# Substitutions in a minibinder against RsfS

The target is the ribosomal silencing factor RsfS from Gammaproteobacteria, a protein that keeps the two ribosomal subunits from joining.

Target sequence: MKSIEPLNICIQALNDLKAQNLLTLDISKSSNFSDWFVIATATSDRHAKAIASNVVEELKNNNVEIIGVEGKEESEWILIDSGEVVINIMLDETRSFYDLESLWGAEMSSSISSDEI

The starting design is a helical minibinder of 93 residues: MEELLKKIDEAIKEKKDGIQKIFFELLKDLLENGEEYDKEEIEEMLDKAKKLIEKYPKSNGLKIMLEGVKNKMKEKNPEIYEIIKEKFAEILQ

Here is the predicted structure of the unmutated complex.
Amino acid sequence: MKSIEPLNICIQALNDLKAQNLLTLDISKSSNFSDWFVIATATSDRHAKAIASNVVEELKNNNVEIIGVEGKEESEWILIDSGEVVINIMLDETRSFYDLESLWGAEMSSSISSDEI
Amino acid sequence: MEELLKKIDEAIKEKKDGIQKIFFELLKDLLENGEEYDKEEIEEMLDKAKKLIEKYPKSNGLKIMLEGVKNKMKEKNPEIYEIIKEKFAEILQ
Repeated sequence: MKSIEPLNICIQALNDLKAQNLLTLDISKSSNFSDWFVIATATSDRHAKAIASNVVEELKNNNVEIIGVEGKEESEWILIDSGEVVINIMLDETRSFYDLESLWGAEMSSSISSDEI
Repeated sequence: MEELLKKIDEAIKEKKDGIQKIFFELLKDLLENGEEYDKEEIEEMLDKAKKLIEKYPKSNGLKIMLEGVKNKMKEKNPEIYEIIKEKFAEILQ
């Protein structure tokens, strides 16, 4: 049911470029569209773009289809849609403002919130 | 509200960067301030949200955010919850 390989690719790519405060939400019980909703913090616009480019590159290198990338030009919130995994790279203030994490309160209690999967 | 509707109208008419931000800002406003709007205003907001998401039929990000808001709305504003459920039934199935 849950696909772990695309998730592990994303987590490795995020960690390689020092993305901060990585949160991995298992949304497979509440969503018909994806298994994983990932949120990570970037320290600057340039950092966010670099992280996003690395995630996209690593997914492509592993033959995972990229359905879309949104927000890359403004960089305060970059969304990478890879199907089973949706990745959000956000500046700290933007992450706090939108508070996407609160949409899945129950899922947060069952999620992996560290680098280790 | 009027500024949010203008942003979403522009995103419907032409390709814009960060459509997830525009889409979620509308949903966030409904979640936080929905009690301040009448039914006609809510329907207009959700009609525009529907047009935007239909422009990106493969986007899982938009659908996931809509699912999350819908589920939160079940307790927060059941009237808006029912409108979302009915209006987006085919999209969220």

The site on RsfS combines hydrophobic strand residues (F37, W77, L79, V86) with a helical patch (F97, Y98, L100, L103, W104). Around them lie the S30–S34 loop, D81 and an acidic stretch from E70 to E76.

All structures and changes in binding described here come from computation, not measurement. Each trial alters the template, meaning the best design so far. Substituted residues always belong to the binder, and the residues they contact belong to the target.

## Trial 1: D17S and Q20F

D17, in the loop before binder helix 2, hydrogen-bonds to the target backbone from G71 to E74. Q20, in that helix, lies against E70, W77 and L79 and bonds to the W77 backbone.

Computed binding goes down sharply. S17 only grazes E73, while F20 keeps W77 and L79 but makes no hydrogen bond. Binder G18 and I19 also lose their backbone bonds to E70. This edge of the site probably needs polar partners, though either substitution could be responsible.

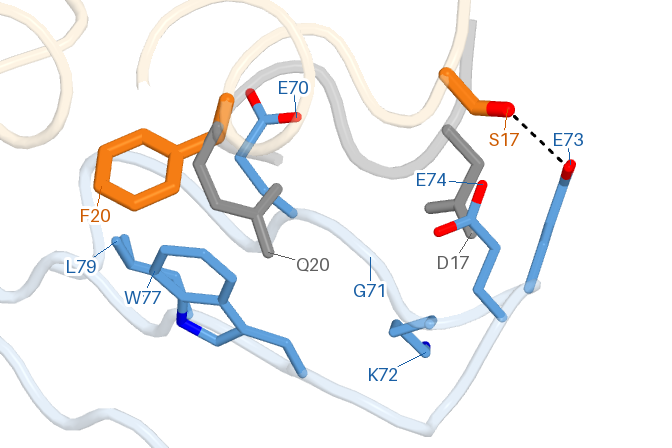
D17S and Q20F beside target E70–E74, W77 and L79, with old side chains in gray, new ones in orange and target residues in blue. The close-ups each come from a single predicted structure, whose polar contacts are dashed; the text counts only contacts that most of the models share.

## Trial 2: D17E and F24I

D17 holds the acidic loop despite the like charges of E70 and E73. F24, in helix 2, nestles among W77, Y98, L100 and L103.

The pair is predicted to bind worse. E17 bonds only to the K72 and E73 backbone, and I24 no longer reaches L103. Glutamate may be too long for the loop, and isoleucine too small for the hydrophobic patch.

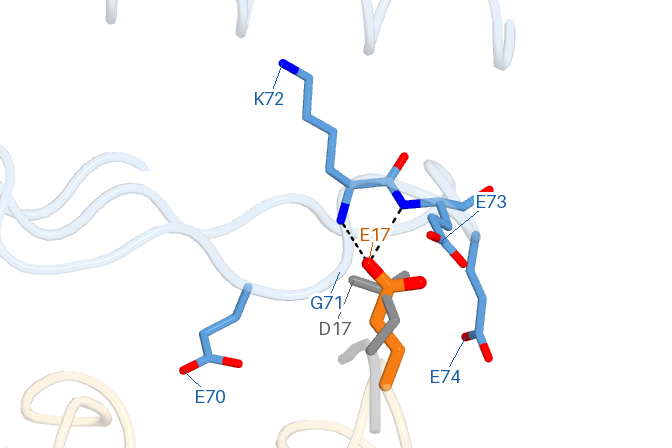
D17E next to target residues E70–E74.

## Trial 3: N60R and I91V

N60, in helix 4, touches F33 and bonds to D81 through both side chain and backbone. I91, in helix 5, just brushes F33.

These substitutions are expected to reduce affinity. R60 forms a salt bridge with D81 and bonds to S34 and the F33 and G83 backbone, while V91 stays peripheral. However, binder I19 and Q20 lose contact with E70, so the long arginine may gain its partners at the expense of the fit elsewhere.

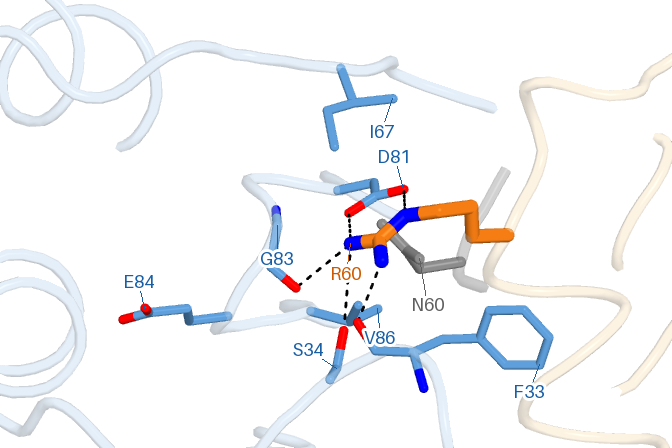
N60R with target F33, S34, D81 and G83.

## Trial 4: K58R and N60F

K58, in the loop before helix 4, makes only glancing contact with I67 and D81. N60 is hydrogen-bonded to D81.

Computed binding falls, and the binder shifts on the target. F60 meets F33, L79, D81 and V86, but its backbone now bonds to E70, and R58 merely skims E70. Binder D17 lets go of G71. The ring may need more room than the original pose allows.

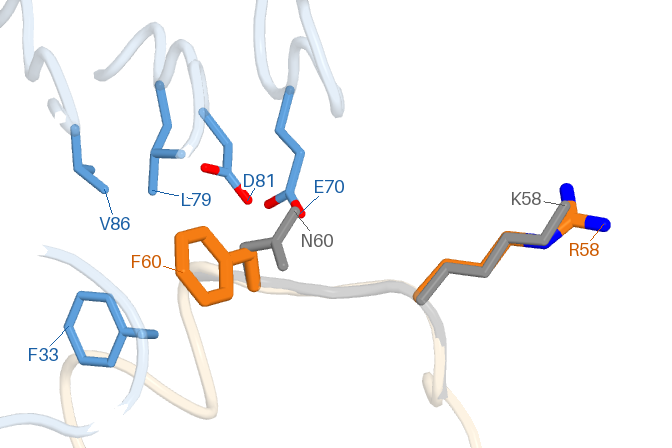
N60F and K58R near target F33, E70, L79, D81 and V86, with the old binder laid onto the new pose.

## Trial 5: I64F and G68L

Both positions are in helix 4. I64 sits among I27, S34, F37, V86 and W104, whereas G68 has little contact with nearby L103 and W104.

This variant is predicted to bind much worse. F64 trades S34 and V86 for S31, L68 presses against L103 and W104, and binder E67 loses its bond to S31. The added bulk plausibly keeps the helix from seating properly.

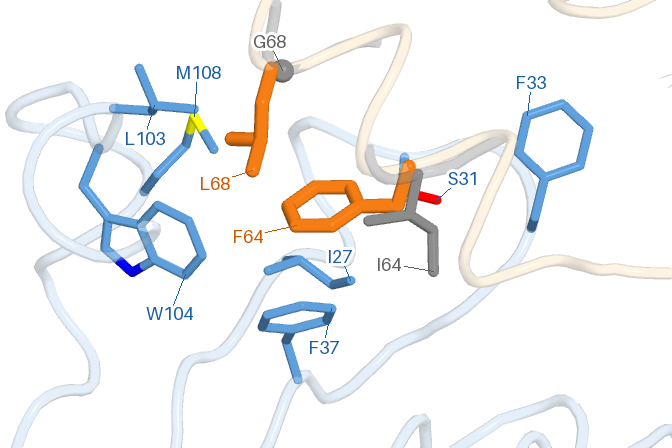
I64F and G68L among target I27, S31, F37, L103 and W104.

## Trial 6: Q20M and E67D

Q20 bonds to the W77 backbone. E67, in helix 4, rests against F33 and bonds to S31 and the N32 backbone.

Affinity is expected to decrease. M20 keeps W77 and L79 but gives up E70 and the hydrogen bond, as phenylalanine did. The shorter D67 holds S31 but misses N32. Each removes a bond to the target backbone, which likely accounts for the cost.

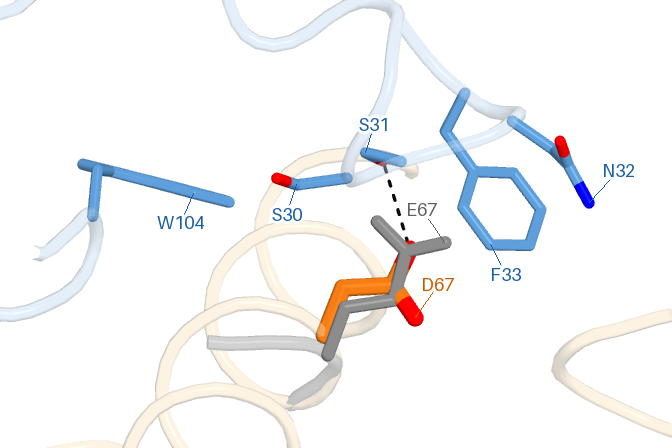
E67D beside target S31, N32 and F33.

## Trial 7: K58L and E67L

K58 lies at the fringe, near I67 and D81, while E67 ties helix 4 to S31 and N32.

Computed binding drops steeply, and the pose changes. L58 has no lasting partner, and L67 leaves the loop for L103. A leucine side chain cannot hydrogen-bond, so the helix has probably lost a tether that helps position it.

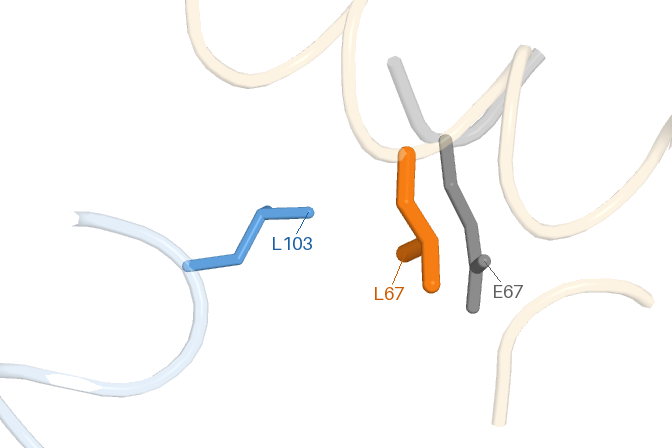
E67L and target L103, with the old binder superposed on the new pose.

## Trial 8: E25D and N71L

E25, in helix 2, touches and hydrogen-bonds to Y98. N71, in helix 4, makes only faint contact with S30.

The design is predicted to bind better and becomes the template. D25 preserves both interactions with Y98, and L71 settles against W104 and E107. Covering the tryptophan with a nonpolar side chain is the likelier source of the gain, although neither substitution is tested alone. The gain comes despite the loss of binder K21's salt bridge to E74.

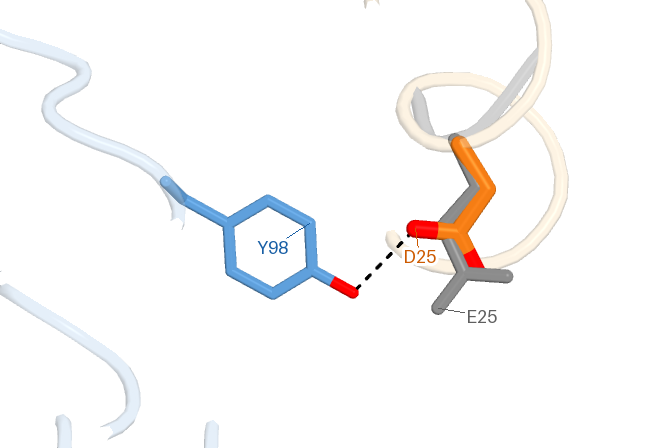
E25D next to target Y98.

## Trial 9: D25F and I64F

D25 carries the hydrogen bond to Y98, and I64 occupies the pocket around F37 and V86.

A large loss of affinity is expected. F25 abandons Y98 for F97, and F64 keeps F37, V86 and W104 but loses I27 and S34. Both designs containing F64 fare very badly, suggesting that the pocket suits a branched aliphatic side chain better than a ring, though each has a second substitution.

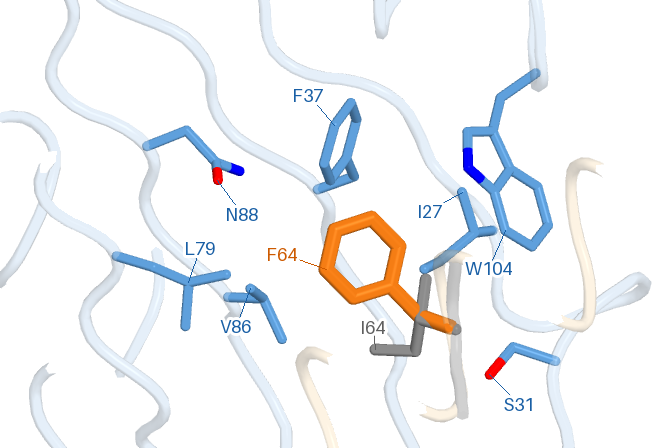
I64F among target I27, F37, V86 and W104.

## Trial 10: F24W and L30I

F24 contacts W77, Y98, L100 and L103. L30, also in helix 2, has no regular target partner.

Computed binding goes far down. W24 keeps the same neighbors and adds a bond to the Y98 backbone, while I30 remains off the interface. Elsewhere, binder K28 loses F97 and L71 loses W104. The larger ring may prop the surfaces apart, although I30 could also disturb the binder's own core.

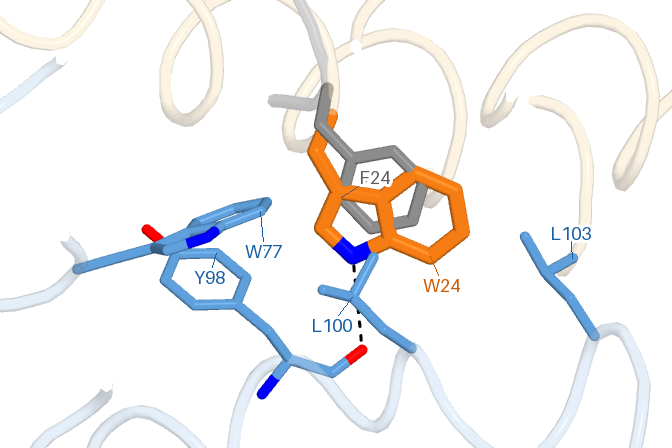
F24W surrounded by target W77, Y98, L100 and L103.

## Trial 11: M65T and L71F

In helix 4, M65 leans on W77, and L71 lies against W104 and E107.

The result is predicted to bind worse. T65 loses W77 and scarcely reaches L103, whereas F71 finds the same partners as leucine. Binder Q20 also loses its bond to the W77 backbone. Threonine probably leaves the space beside W77 underfilled.

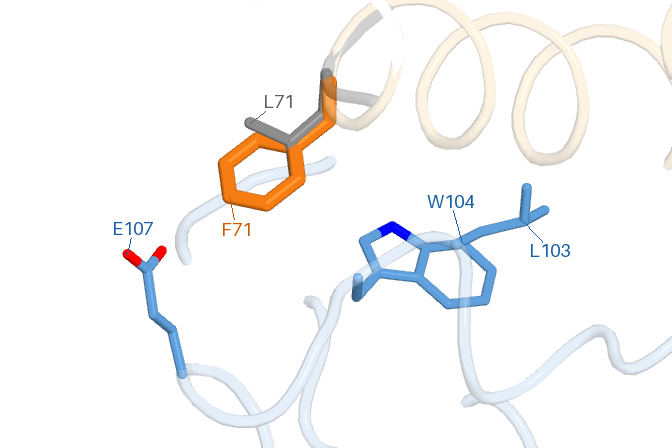
L71F beside target L103, W104 and E107.

## Trial 12: D17T and G18R

In this template D17 bonds to the backbone of G71, K72 and E73. Its loop neighbor G18 bonds to E70 through its own backbone.

These substitutions are expected to reduce affinity greatly. T17 touches E73 without any hydrogen bond, and R18 exchanges the E70 bond for a salt bridge with E74. An exposed ion pair seems a poor replacement for the aspartate's hold, and removing glycine may strain the turn.

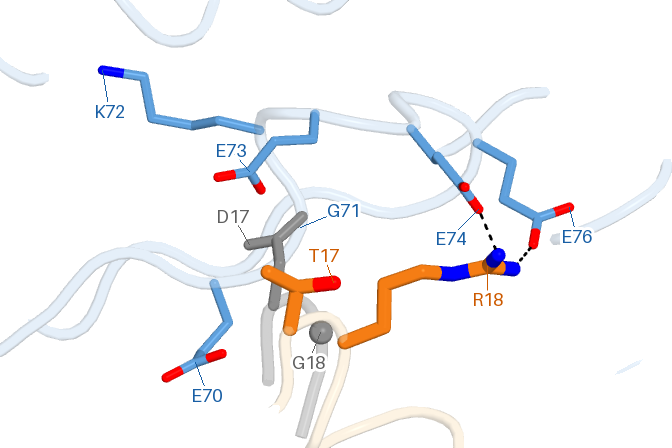
D17T and G18R along target E70–E74 and E76.

## Trial 13: I19N and E67D

I19, at the start of helix 2, touches E70 and bonds to it through its backbone. E67 spans S31, N32 and F33.

Computed binding declines. N19 adds a side-chain bond to E70, but D67 again falls short of the N32 backbone. That loss recurs in both D67 designs, suggesting that glutamate's length matters.

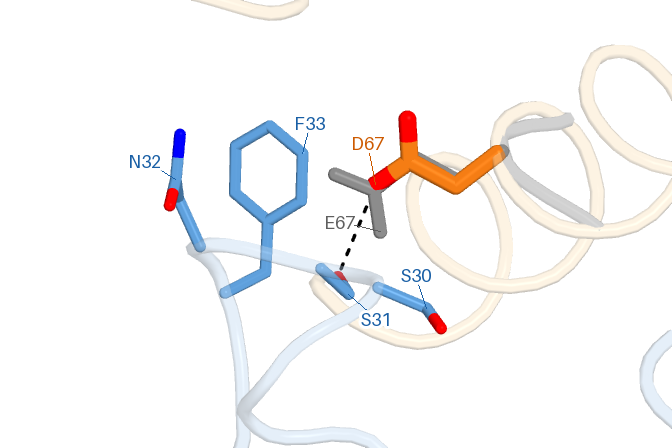
E67D against the target loop from S30 to F33.

## Trial 14: D17E and K28P

D17 grips the G71–E73 backbone, and K28, in helix 2, lies across F97 and Y98.

The variant is predicted to bind far worse. E17 retains a backbone bond only to G71, and P28 loses F97. Proline within a helix breaks its hydrogen bonding and probably compounds the poorer fit of glutamate.

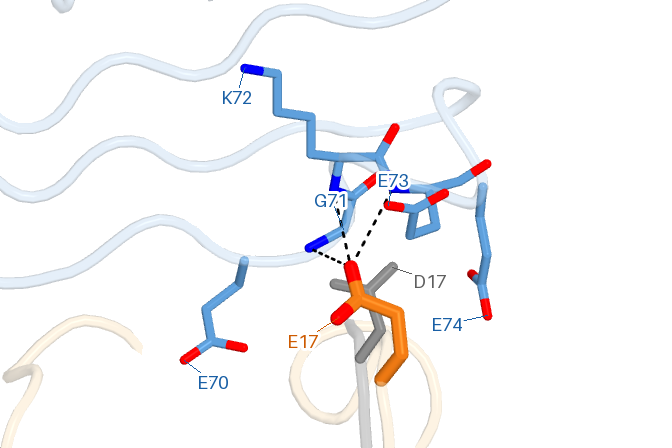
D17E alongside the target's E70–E74 stretch.

## Trial 15: N33E and M65L

N33, in helix 2, makes no persistent target contact. M65 rests on W77 alone.

Computed binding goes up, and both substitutions enter the template. E33 stays off the interface, while L65 reaches F37 and L79 as well as W77. Leucine probably fills this hollow better than methionine or threonine, though an indirect contribution from E33 cannot be excluded. Binder G18 and I19 lose their backbone bonds to E70 here too, so those bonds appear dispensable.

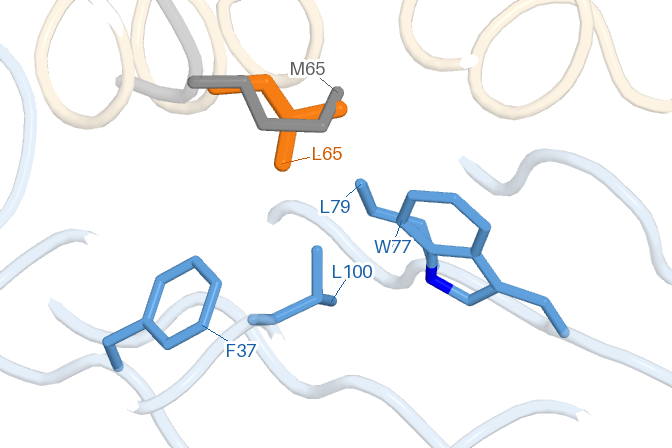
M65L among target F37, W77, L79 and L100.

## Trial 16: N60K and G68T

N60 now touches F33 and bonds to D81 through its backbone. G68 sits near L103 and W104, hardly engaging either.

Affinity is expected to fall substantially, and the binder moves. K60 adds bonds to the F33 and G83 backbone, while T68 contacts Y98 and L100 and bonds to W104. Binder D17, however, loses its bonds to G71 and K72. As in earlier trials, extra bulk at these positions seems to disturb contacts far away.

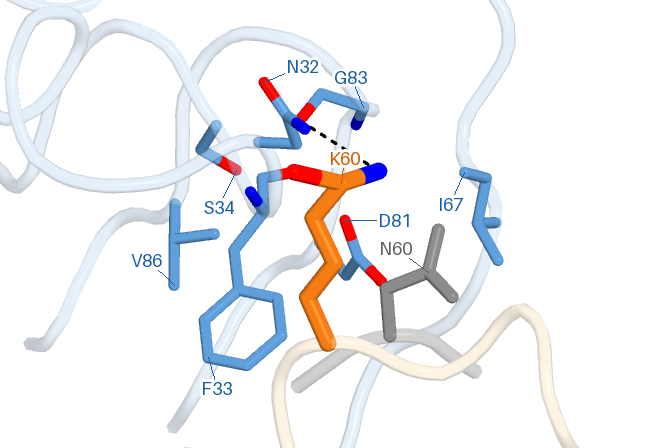
N60K near target F33, S34, D81 and G83.

## Trial 17: I19P and I91V

I19 lies against E70, now without a hydrogen bond, and I91 remains at the edge of F33.

The pair is predicted to bind worse. P19 and V91 keep those contacts, and binder D17 loses a bond to the E74 backbone. So small a change in contacts does not clearly explain the result.

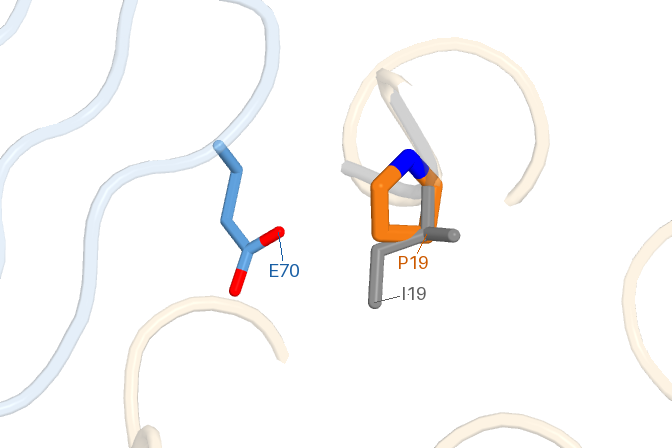
I19P next to target E70.

## The final design

The best design comes from trial 15 and carries E25D, N33E, M65L and N71L. It is predicted to bind better than the starting design, with a confidently modelled interface.

Final sequence: MEELLKKIDEAIKEKKDGIQKIFFDLLKDLLEEGEEYDKEEIEEMLDKAKKLIEKYPKSNGLKILLEGVKLKMKEKNPEIYEIIKEKFAEILQ

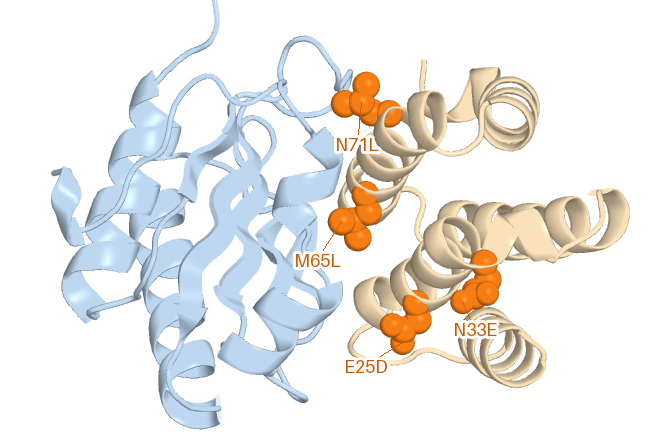
The final complex, with the target in pale blue, the binder in pale orange and side chains that differ from the start as orange spheres.

## What this target wants from a binder

The predictions favor a hydrophobic center of carefully matched size. Binder F24 covers target W77, Y98, L100 and L103, and binder I64 fills the pocket at F37 and V86. Leucines suit positions 65, against W77 and L79, and 71, against W104.

Around that center, they favor polar side chains of the right reach. Binder D17 holds the G71–E74 backbone, Q20 the W77 backbone, D25 the Y98 side chain, and E67 both S31 and the N32 backbone. A compact asparagine suits position 60, and glycine position 68.

Because every substitution comes paired, these preferences remain inferences. The predictions argue against larger rings at 24 and 64, added bulk at 60 and 68, proline in helix 2, and nonpolar replacements for the hydrogen-bonding residues. A new salt bridge or hydrogen bond appears to be worth little if it unsettles the rest of the interface.